A patch rich in alanine, threonine and proline gives a binder little to grip. Its side chains are small and offer few hydrogen bonds, so recognition must rely heavily on shape. That is the problem at this largely helical site on haloacid dehalogenase type II from the Terrabacteria group.

The target sequence: MLDFDRYEWLSFDCYGTLVDWETGISTAVAATLAPHGVSRTPAEILALFADAEPRAQTAQGYREYRPVLRDVMALIGAELGIGFSESELGCLADSLPNWPIFPDAADALTTLQSRYRLAIISNVDDDLFAGSARALGVEFDAVITSQQVGAYKPDLRGFNTALERMGCDRERWLHVGESLYHDIGPANRMGIASVWVNRPDRGGGTRHTDATPDLVVSDLAELAAMMPRA

The starting binder, a 117-residue nanobody: QLQLVESGGGLVQAGGSLRLSCTASGSIDLMGWFRQGPGKEREFVAVIFWAIGNTYYVDSVKGRFTISRDNAKNTLYLQMNSLKSEDTAVYYCAAFRFTDEEALVYWGKGTRVTVSS

Computed backbone of the complex, before any changes:
């Protein structure tokens, strides 16, 4: 059981934790496929994305997320026999700033910010995150992106950079994320406490891992309810 | 079958405005506007998540076009401002219905927009 009075900083994953990337991606791709006479369900689109994204992300050394997402669309096109235009190849990155936030996210972050400093640790580019940040409606006290550090989670560079910027002891830091692989595993390796946000209607990107969260919640409203305002 | 009826097309001078509408006859998960210019492939313009109201636009229309909906009338709108000659196209409404097993896309018959210089 976590001692919520101990912490000074809460860090958050963004996509899957605060932002509904599954709805964002499935919508952008569905709209892009329709002019080609091709339709796929959200589940089918997310399966295509789940296959393509790791291949695009690891095909070369570190690259920013915008070109990675462009290559994801090219890979999806190759799988479906579609040659996408330049505009169509950009549909994921171009839509990302407008992907919907989860309905619980904004109010939960506002509540938590009354007690804690808030940070982002996210596998994204700064300009893409800026749109999501506007939708969330809080000013984060620190924003650490993969673009800033030149590495994607579960690489620890983002977490180590966050530690330096926060200037707090690890015992005063709680990390909150949707991904056992990308968030809870790194938190375990860093020796920091963690909350797994296990949303029941979302099953994207899950990989096998031995990661052990200290607390499991189903959404951010549940987390915020455990921490009454000071 | 879900039916879509577009209206609001016409001739307008560059810099002018038009408002398109599209009324759907049934339940929808997603609706959007698409267009096909002379000698071009049909392309995405804007989409709205019907339940939650989030929107997404192609870059070339951002800041000029606004997609919106009226849930009570089951009607989609596209407000087109600062029109350019390259916006000349037949504009199509599309509605998407998803189940666990099917993705169904329904197309309207289109409404012509001509932007004169």
């Amino acid at each position: 059981m976590l001692d919520f009075d101990r912490y000074e900083w809460l860090s958050f994953d963004c996509y899957g934790t605060l932002v509904d990337w599954e709805t964002g991606i499935s919508t952008a791709v569905a709209a892009t496929l329709a002019p080609h006479g091709v339709s796929r369900t959200p589940a089918e689109i997310l399966a295509l994305f789940a296959d393509a994204e790791p291949r695009a992300q690891t095909a070369q050394g570190y690259r920013e997320y915008r070109p990675v997402l462009r290559d994801v669309m090219a890979l999806i096109g190759a799988e479906l026999g579609i040659g996408f235009s330049e505009s169509e190849l950009g549909c994921l990155a171009d839509s990302l700033p407008n992907w919907p936030i989860f309905p619980d996210a904004a109010d939960a972050l506002t509540t938590l910010q009354s007690r804690y400093r808030l940070a982002i640790i996210s596998n994204v580019d700064d300009d893409l995150f800026a749109g999501s940040a506007r939708a969330l409606g809080v000013e984060f006290d620190a924003v650490i992106t993969s673009q800033q550090v030149g590495a994607y989670k579960p690489d620890l560079r983002g977490f180590n950079t966050a530690l330096e910027r926060m200037g707090c002891d690890r015992e005063r830091w709680l990390h909150v994320g949707e991904s056992l692989y990308h968030d809870i595993g790194p938190a375990n390796r860093m020796g920091i406490a963690s909350v797994w946000v296990n949303r029941p209607d979302r099953g994207g990107g899950t990989r096998h891992t031995d990661a052990t969260p200290d607390l499991v919640v189903s959404d951010l409203a549940e987390l915020a309810a455990m921490m009454p305002r000071a | 079958q879900l039916q879509l009826v577009e209206s609001g097309g016409g001739l307008v001078q560059a810099g002018g405005s038009l408002r398109l509408s599209c009324t759907a006859s049934g339940s929808i998960d997603l609706m959007g506007w698409f267009r096909q210019g002379p000698g071009k492939e049909r392309e995405f313009v804007a989409v709205i998540f019907w339940a939650i109201g989030n929107t997404y636009y192609v870059d070339s229309v951002k800041g000029r076009f606004t997609i919106s909906r009226d849930n009570a009338k089951n009607t989609l709108y596209l407000q087109m401002n600062s029109l350019k000659s390259e916006d000349t196209a037949v504009y199509y409404c599309a509605a998407f219905r998803f189940t666990d097993e099917e993705a169904l896309v329904y197309w309207g018959k289109g409404t012509r927009v001509t932007v004169s210089s």

All structures and binding outcomes here are computed, not measured. Residues are numbered sequentially along each chain, without an antibody scheme. Each step mutates the running best, initially the starting binder, and is compared with it.

## Step 1: I28->V and L104->R

How does binding shift, if at all, with I28->V and L104->R? It is predicted to shift upward, and both mutations enter the running best.

Neither position holds a steady contact with the target, before or after. The binder's V105, however, now rests against target A34. The benefit may be indirect, and neither mutation can be credited alone.

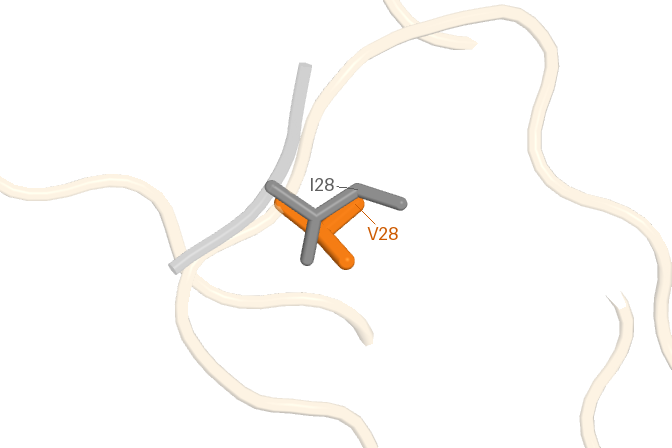
I28->V, with the old side chain gray and the new one orange; target residues, blue in other close-ups, are too distant to draw. Throughout, dashed lines are the polar contacts of just the one model drawn; the description keeps to bonds found in a majority of the models.

## Step 2: T99->Y and A103->T

Is binding impaired by T99->Y and A103->T? Yes, severely in the prediction, so both are dropped.

Binder A103 nestles against target loop residues S39, R40 and T41, with a backbone hydrogen bond to S39, while binder T99 only grazes T41. Larger side chains may crowd this loop, but the variant cannot be placed reliably enough to tell.

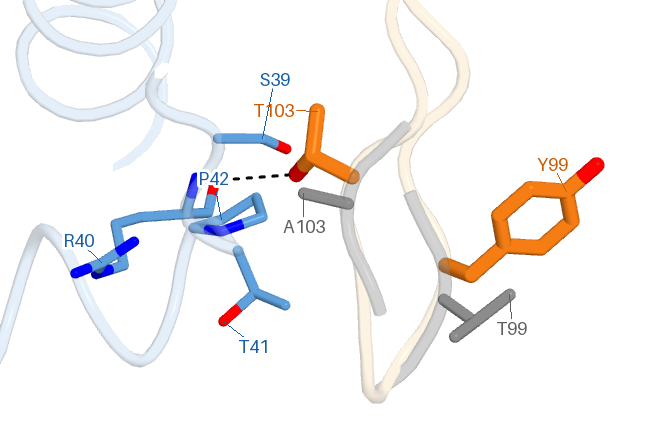
T99->Y and A103->T beside target S39, R40, T41 and P42.

## Step 3: F96->M and V105->T

What happens to affinity when F96->M and V105->T are introduced? Predicted affinity falls sharply, and the running best stands.

Binder F96 covers the target's A30, A31 and A34, and binder V105 also meets A34. The variant has no dependable binding geometry. Those alanine methyl groups plausibly suit a broad ring and a nonpolar valine better than a flexible chain and a hydroxyl.

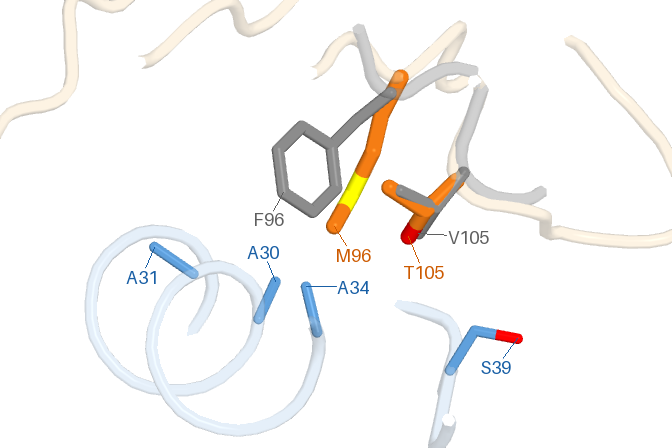
F96->M and V105->T, overlaid on the earlier pose, with target A30, A31, A34 and S39.

## Step 4: T55->P and F98->L

Does binding shift with T55->P and F98->L? Modelled binding stays about the same, and neither mutation is kept.

Proline brushes target N98, as threonine did. Leucine takes over the phenylalanine's contact with target P42, suggesting that an aromatic ring is not essential there. Binder A103 loses its backbone hydrogen bond to target S39, with no evident net cost.

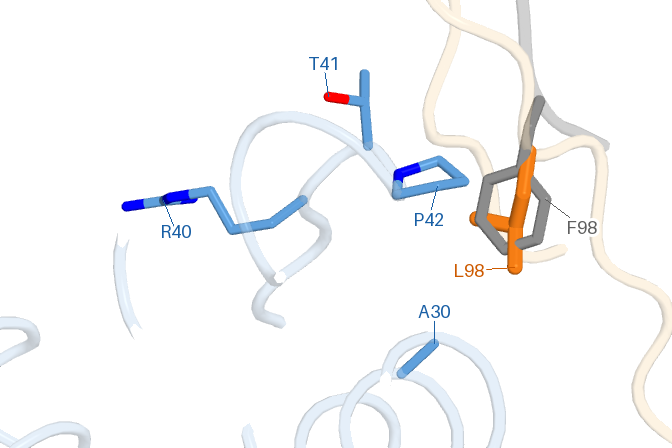
F98->L near target A30, R40, T41 and P42.

## Step 5: F98->L and E102->D

Do F98->L and E102->D impair binding? Yes, predicted binding is far worse, and the pair is discarded.

Beforehand, binder F98 leans on target P42 and binder E102 skims target T41; afterward, the pose is uncertain. Since leucine was tolerated in step 4, suspicion falls on the shorter aspartate or the combination, though E102's faint contact does not explain so large a loss.

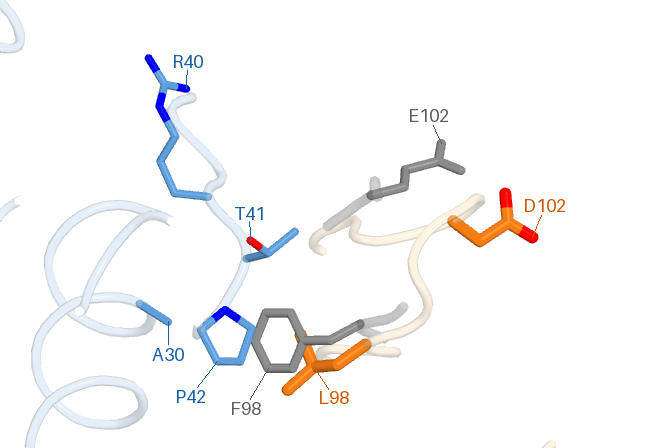
F98->L and E102->D, overlaid on the earlier pose, with target A30, R40, T41 and P42.

## Step 6: F98->Y and D100->E

What do F98->Y and D100->E do to affinity? Computed affinity drops steeply, so neither stays.

Tyrosine still sits against target P42, while glutamate loses the aspartate's glancing touch on target T41. The added hydroxyl or longer acid may be awkward beside this loop, but the contacts change too little to account for the result.

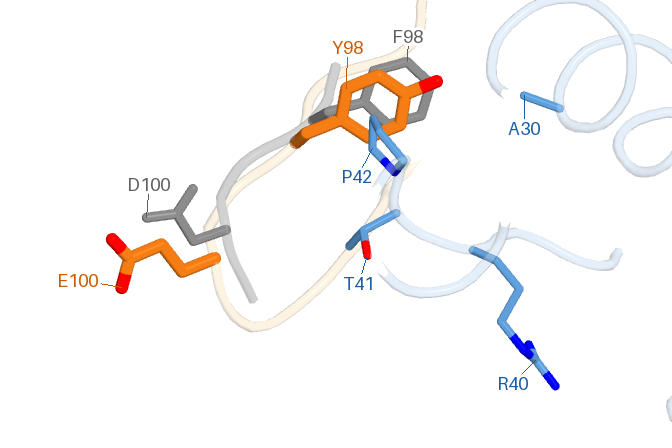
F98->Y and D100->E near target A30, R40, T41 and P42.

## Step 7: F49->W and Y56->N

Which way, if any, does binding move with F49->W and Y56->N? It moves downward in the prediction, leaving the running best unchanged.

Tryptophan keeps the phenylalanine's contacts with target T23 and T27 but loses G24 and P100. Asparagine retains target S95 and hydrogen-bonds to N98, but gives up the tyrosine's reach to C91 and D94. Binder F96 also loses target A31. The new bond apparently cannot repay the lost packing.

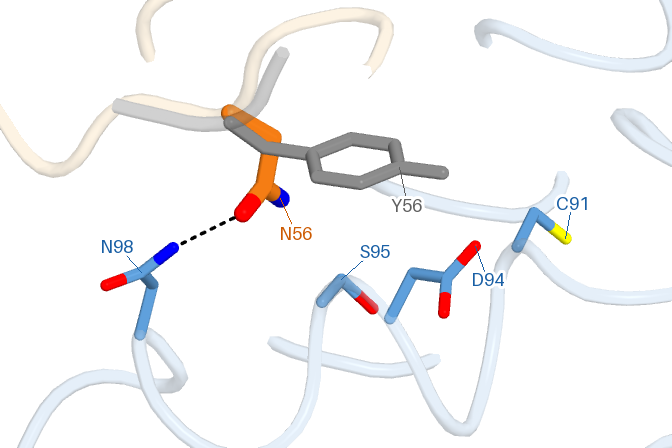
Y56->N with target C91, D94, S95 and N98.

## Step 8: V47->S and F98->L

Does binding suffer with V47->S and F98->L? Yes, it is predicted to suffer badly, and both are set aside.

Binder V47 lightly touches target T27 and binder F98 meets target P42, but the variant finds no convincing placement. Given step 4, the polar serine may be removing nonpolar support, alone or together with the leucine.

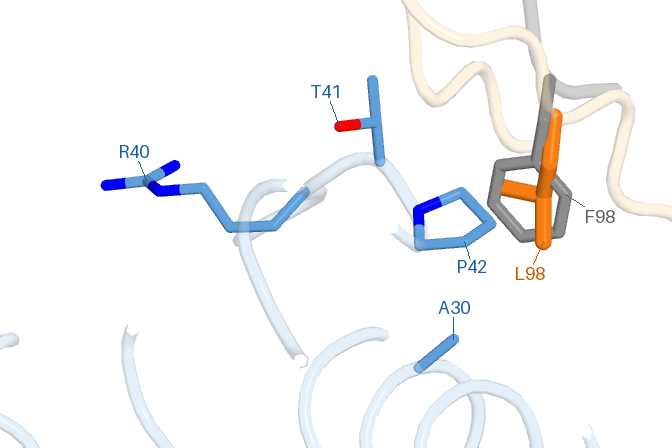
F98->L, overlaid on the earlier pose, with target A30, R40, T41 and P42.

## Step 9: V47->I and F96->L

What becomes of affinity with V47->I and F96->L? Expected affinity falls a long way, so the running best holds.

Both positions stay hydrophobic, yet no trustworthy pose emerges. Leucine may cover target A30, A31 and A34 less well than a flat ring, or isoleucine may fit poorly near target T27.

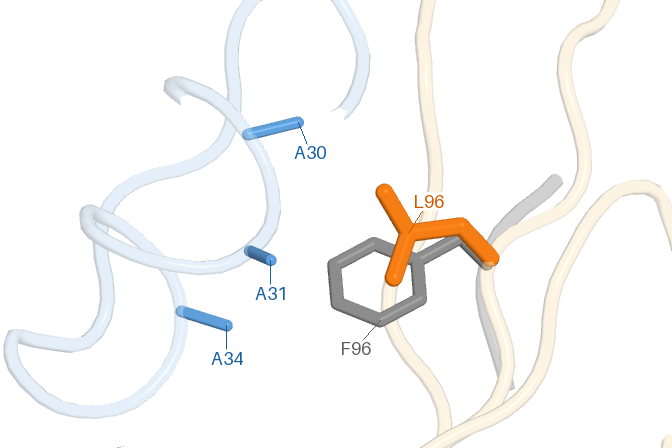
F96->L with target A30, A31 and A34.

## Step 10: L30->M and N54->Y

How does binding respond to L30->M and N54->Y? Predicted binding shifts strongly upward, and this variant becomes the running best.

Leucine reached only target T27, whereas the longer methionine adds A30 and A31. Asparagine touched target P100 and hydrogen-bonded to the backbone of N98. Tyrosine spreads across target T23, G24, T27, N98, W99 and P100, bonding instead to the backbone of G24. Binder F49 gives up target T27.

Glycine leaves its backbone accessible, which may suit a tyrosine hydroxyl. The broader coverage probably explains the gain, though the two mutations' shares cannot be separated.

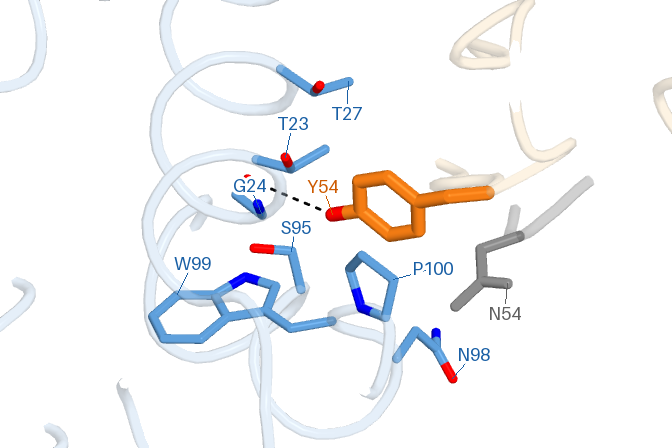
N54->Y among target T23, G24, T27, S95, N98, W99 and P100.

## Step 11: F96->W and F98->M

Is binding weakened by F96->W and F98->M? Yes, modelled binding is much weaker, and neither is carried forward.

Methionine preserves the contact with target P42, but tryptophan holds only A31 of the target's alanine patch. Binder V47 loses target T27, and binder Y54 loses both target T23 and its bond to G24. The larger ring may be pushing the interface out of register.

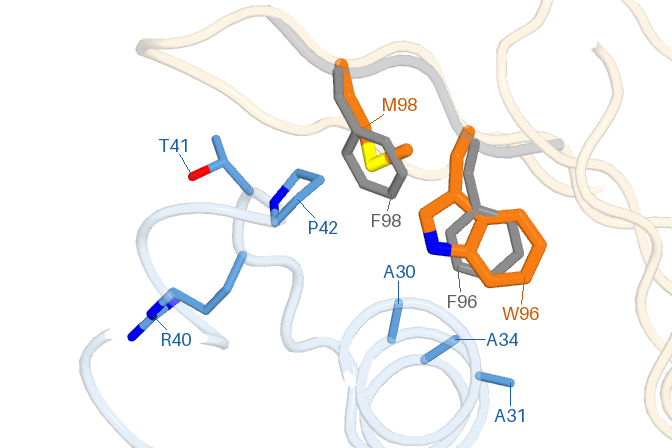
F96->W and F98->M with target A30, A31, A34, R40, T41 and P42.

## Step 12: M30->D and F96->Y

What happens to affinity with M30->D and F96->Y? Predicted affinity plunges, and the running best remains.

Binder M30 and F96 both lie on target A30 and A31. Burying a charge and a hydroxyl against methyl groups would cost them water without supplying polar partners. That is a plausible cause, although the variant's own contacts are unresolved.

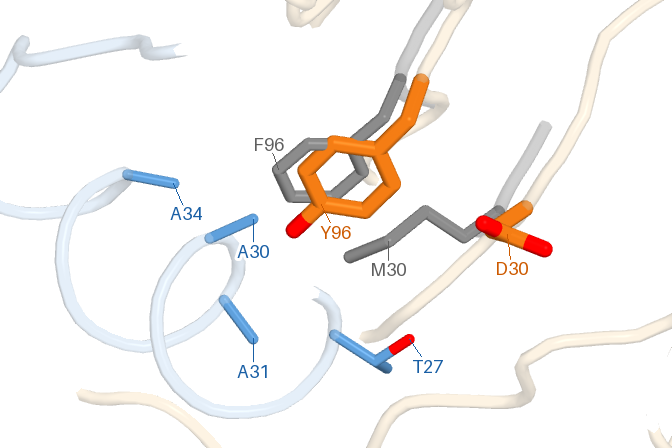
M30->D and F96->Y, overlaid on the earlier pose, with target T27, A30, A31 and A34.

## Step 13: I52->F and A103->E

Do I52->F and A103->E shift binding? They shift computed binding far downward, and both are dropped.

Binder position 52 moves from target P100 to T23, and glutamate loses alanine's entire hold on target S39, R40 and T41. As in step 2, the loop may lack room for more than alanine. Binder M30 and V47 also lose target A30 and T27 respectively, and binder Y54 loses its bond to target G24.

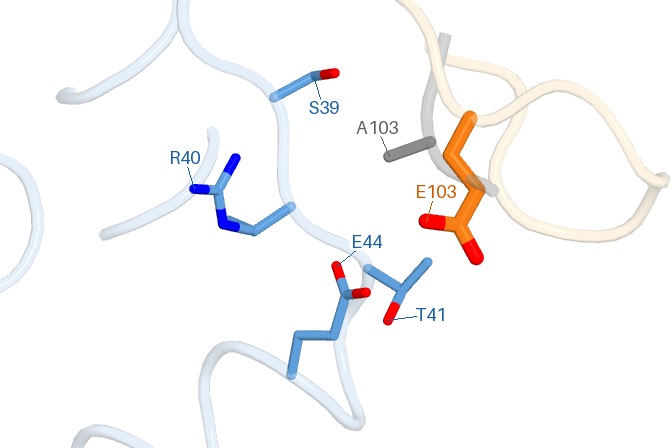
A103->E near target S39, R40, T41 and E44.

## Step 14: Y56->L and F98->N

Is binding impaired by Y56->L and F98->N? Yes, the prediction is far poorer, so neither is kept.

Tyrosine spanned target A28, C91, D94 and S95, while leucine reaches only T27. Asparagine leaves target P42 and merely grazes T41. Binder M30, V47 and Y54 suffer the same losses as in step 13, suggesting that removing these two rings unsettles the wider interface.

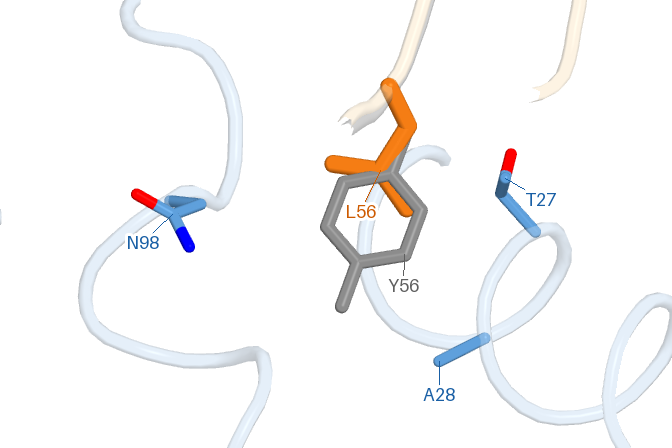
Y56->L, with the old binder overlaid on the new pose, beside target T27, A28 and N98.

## What this target wants

The best design overall carries I28->V, L104->R, L30->M and N54->Y, and is predicted to bind far better than the start, with a confidently modelled interface.

Its sequence: QLQLVESGGGLVQAGGSLRLSCTASGSVDMMGWFRQGPGKEREFVAVIFWAIGYTYYVDSVKGRFTISRDNAKNTLYLQMNSLKSEDTAVYYCAAFRFTDEEARVYWGKGTRVTVSS

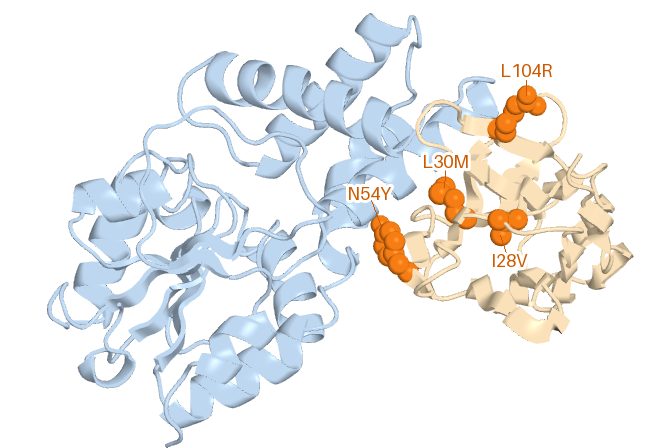
The final complex, with the target pale blue, the binder pale orange and side chains that differ from the start as orange spheres.

The predictions favor broad, nonpolar cover for the target's helix from T27 to P35. The binder supplies it with methionine at 30 and phenylalanine at 96, supported by F34, F44, V47, V105 and W107. They also favor tyrosines at binder positions 54 and 56, which bridge that helix to the target's stretch from C91 to P100. At the target's S39 to P42 segment, the preferred binder residues are a small alanine at 103 and a nonpolar side chain at 98, with phenylalanine the safest choice.

Because mutations come in pairs throughout, the cautions are inferences. The predictions argue against replacing binder F96, shrinking Y56, enlarging A103 or placing polar groups on the target's alanines. They favor side chains that extend the packing and leave those anchors seated.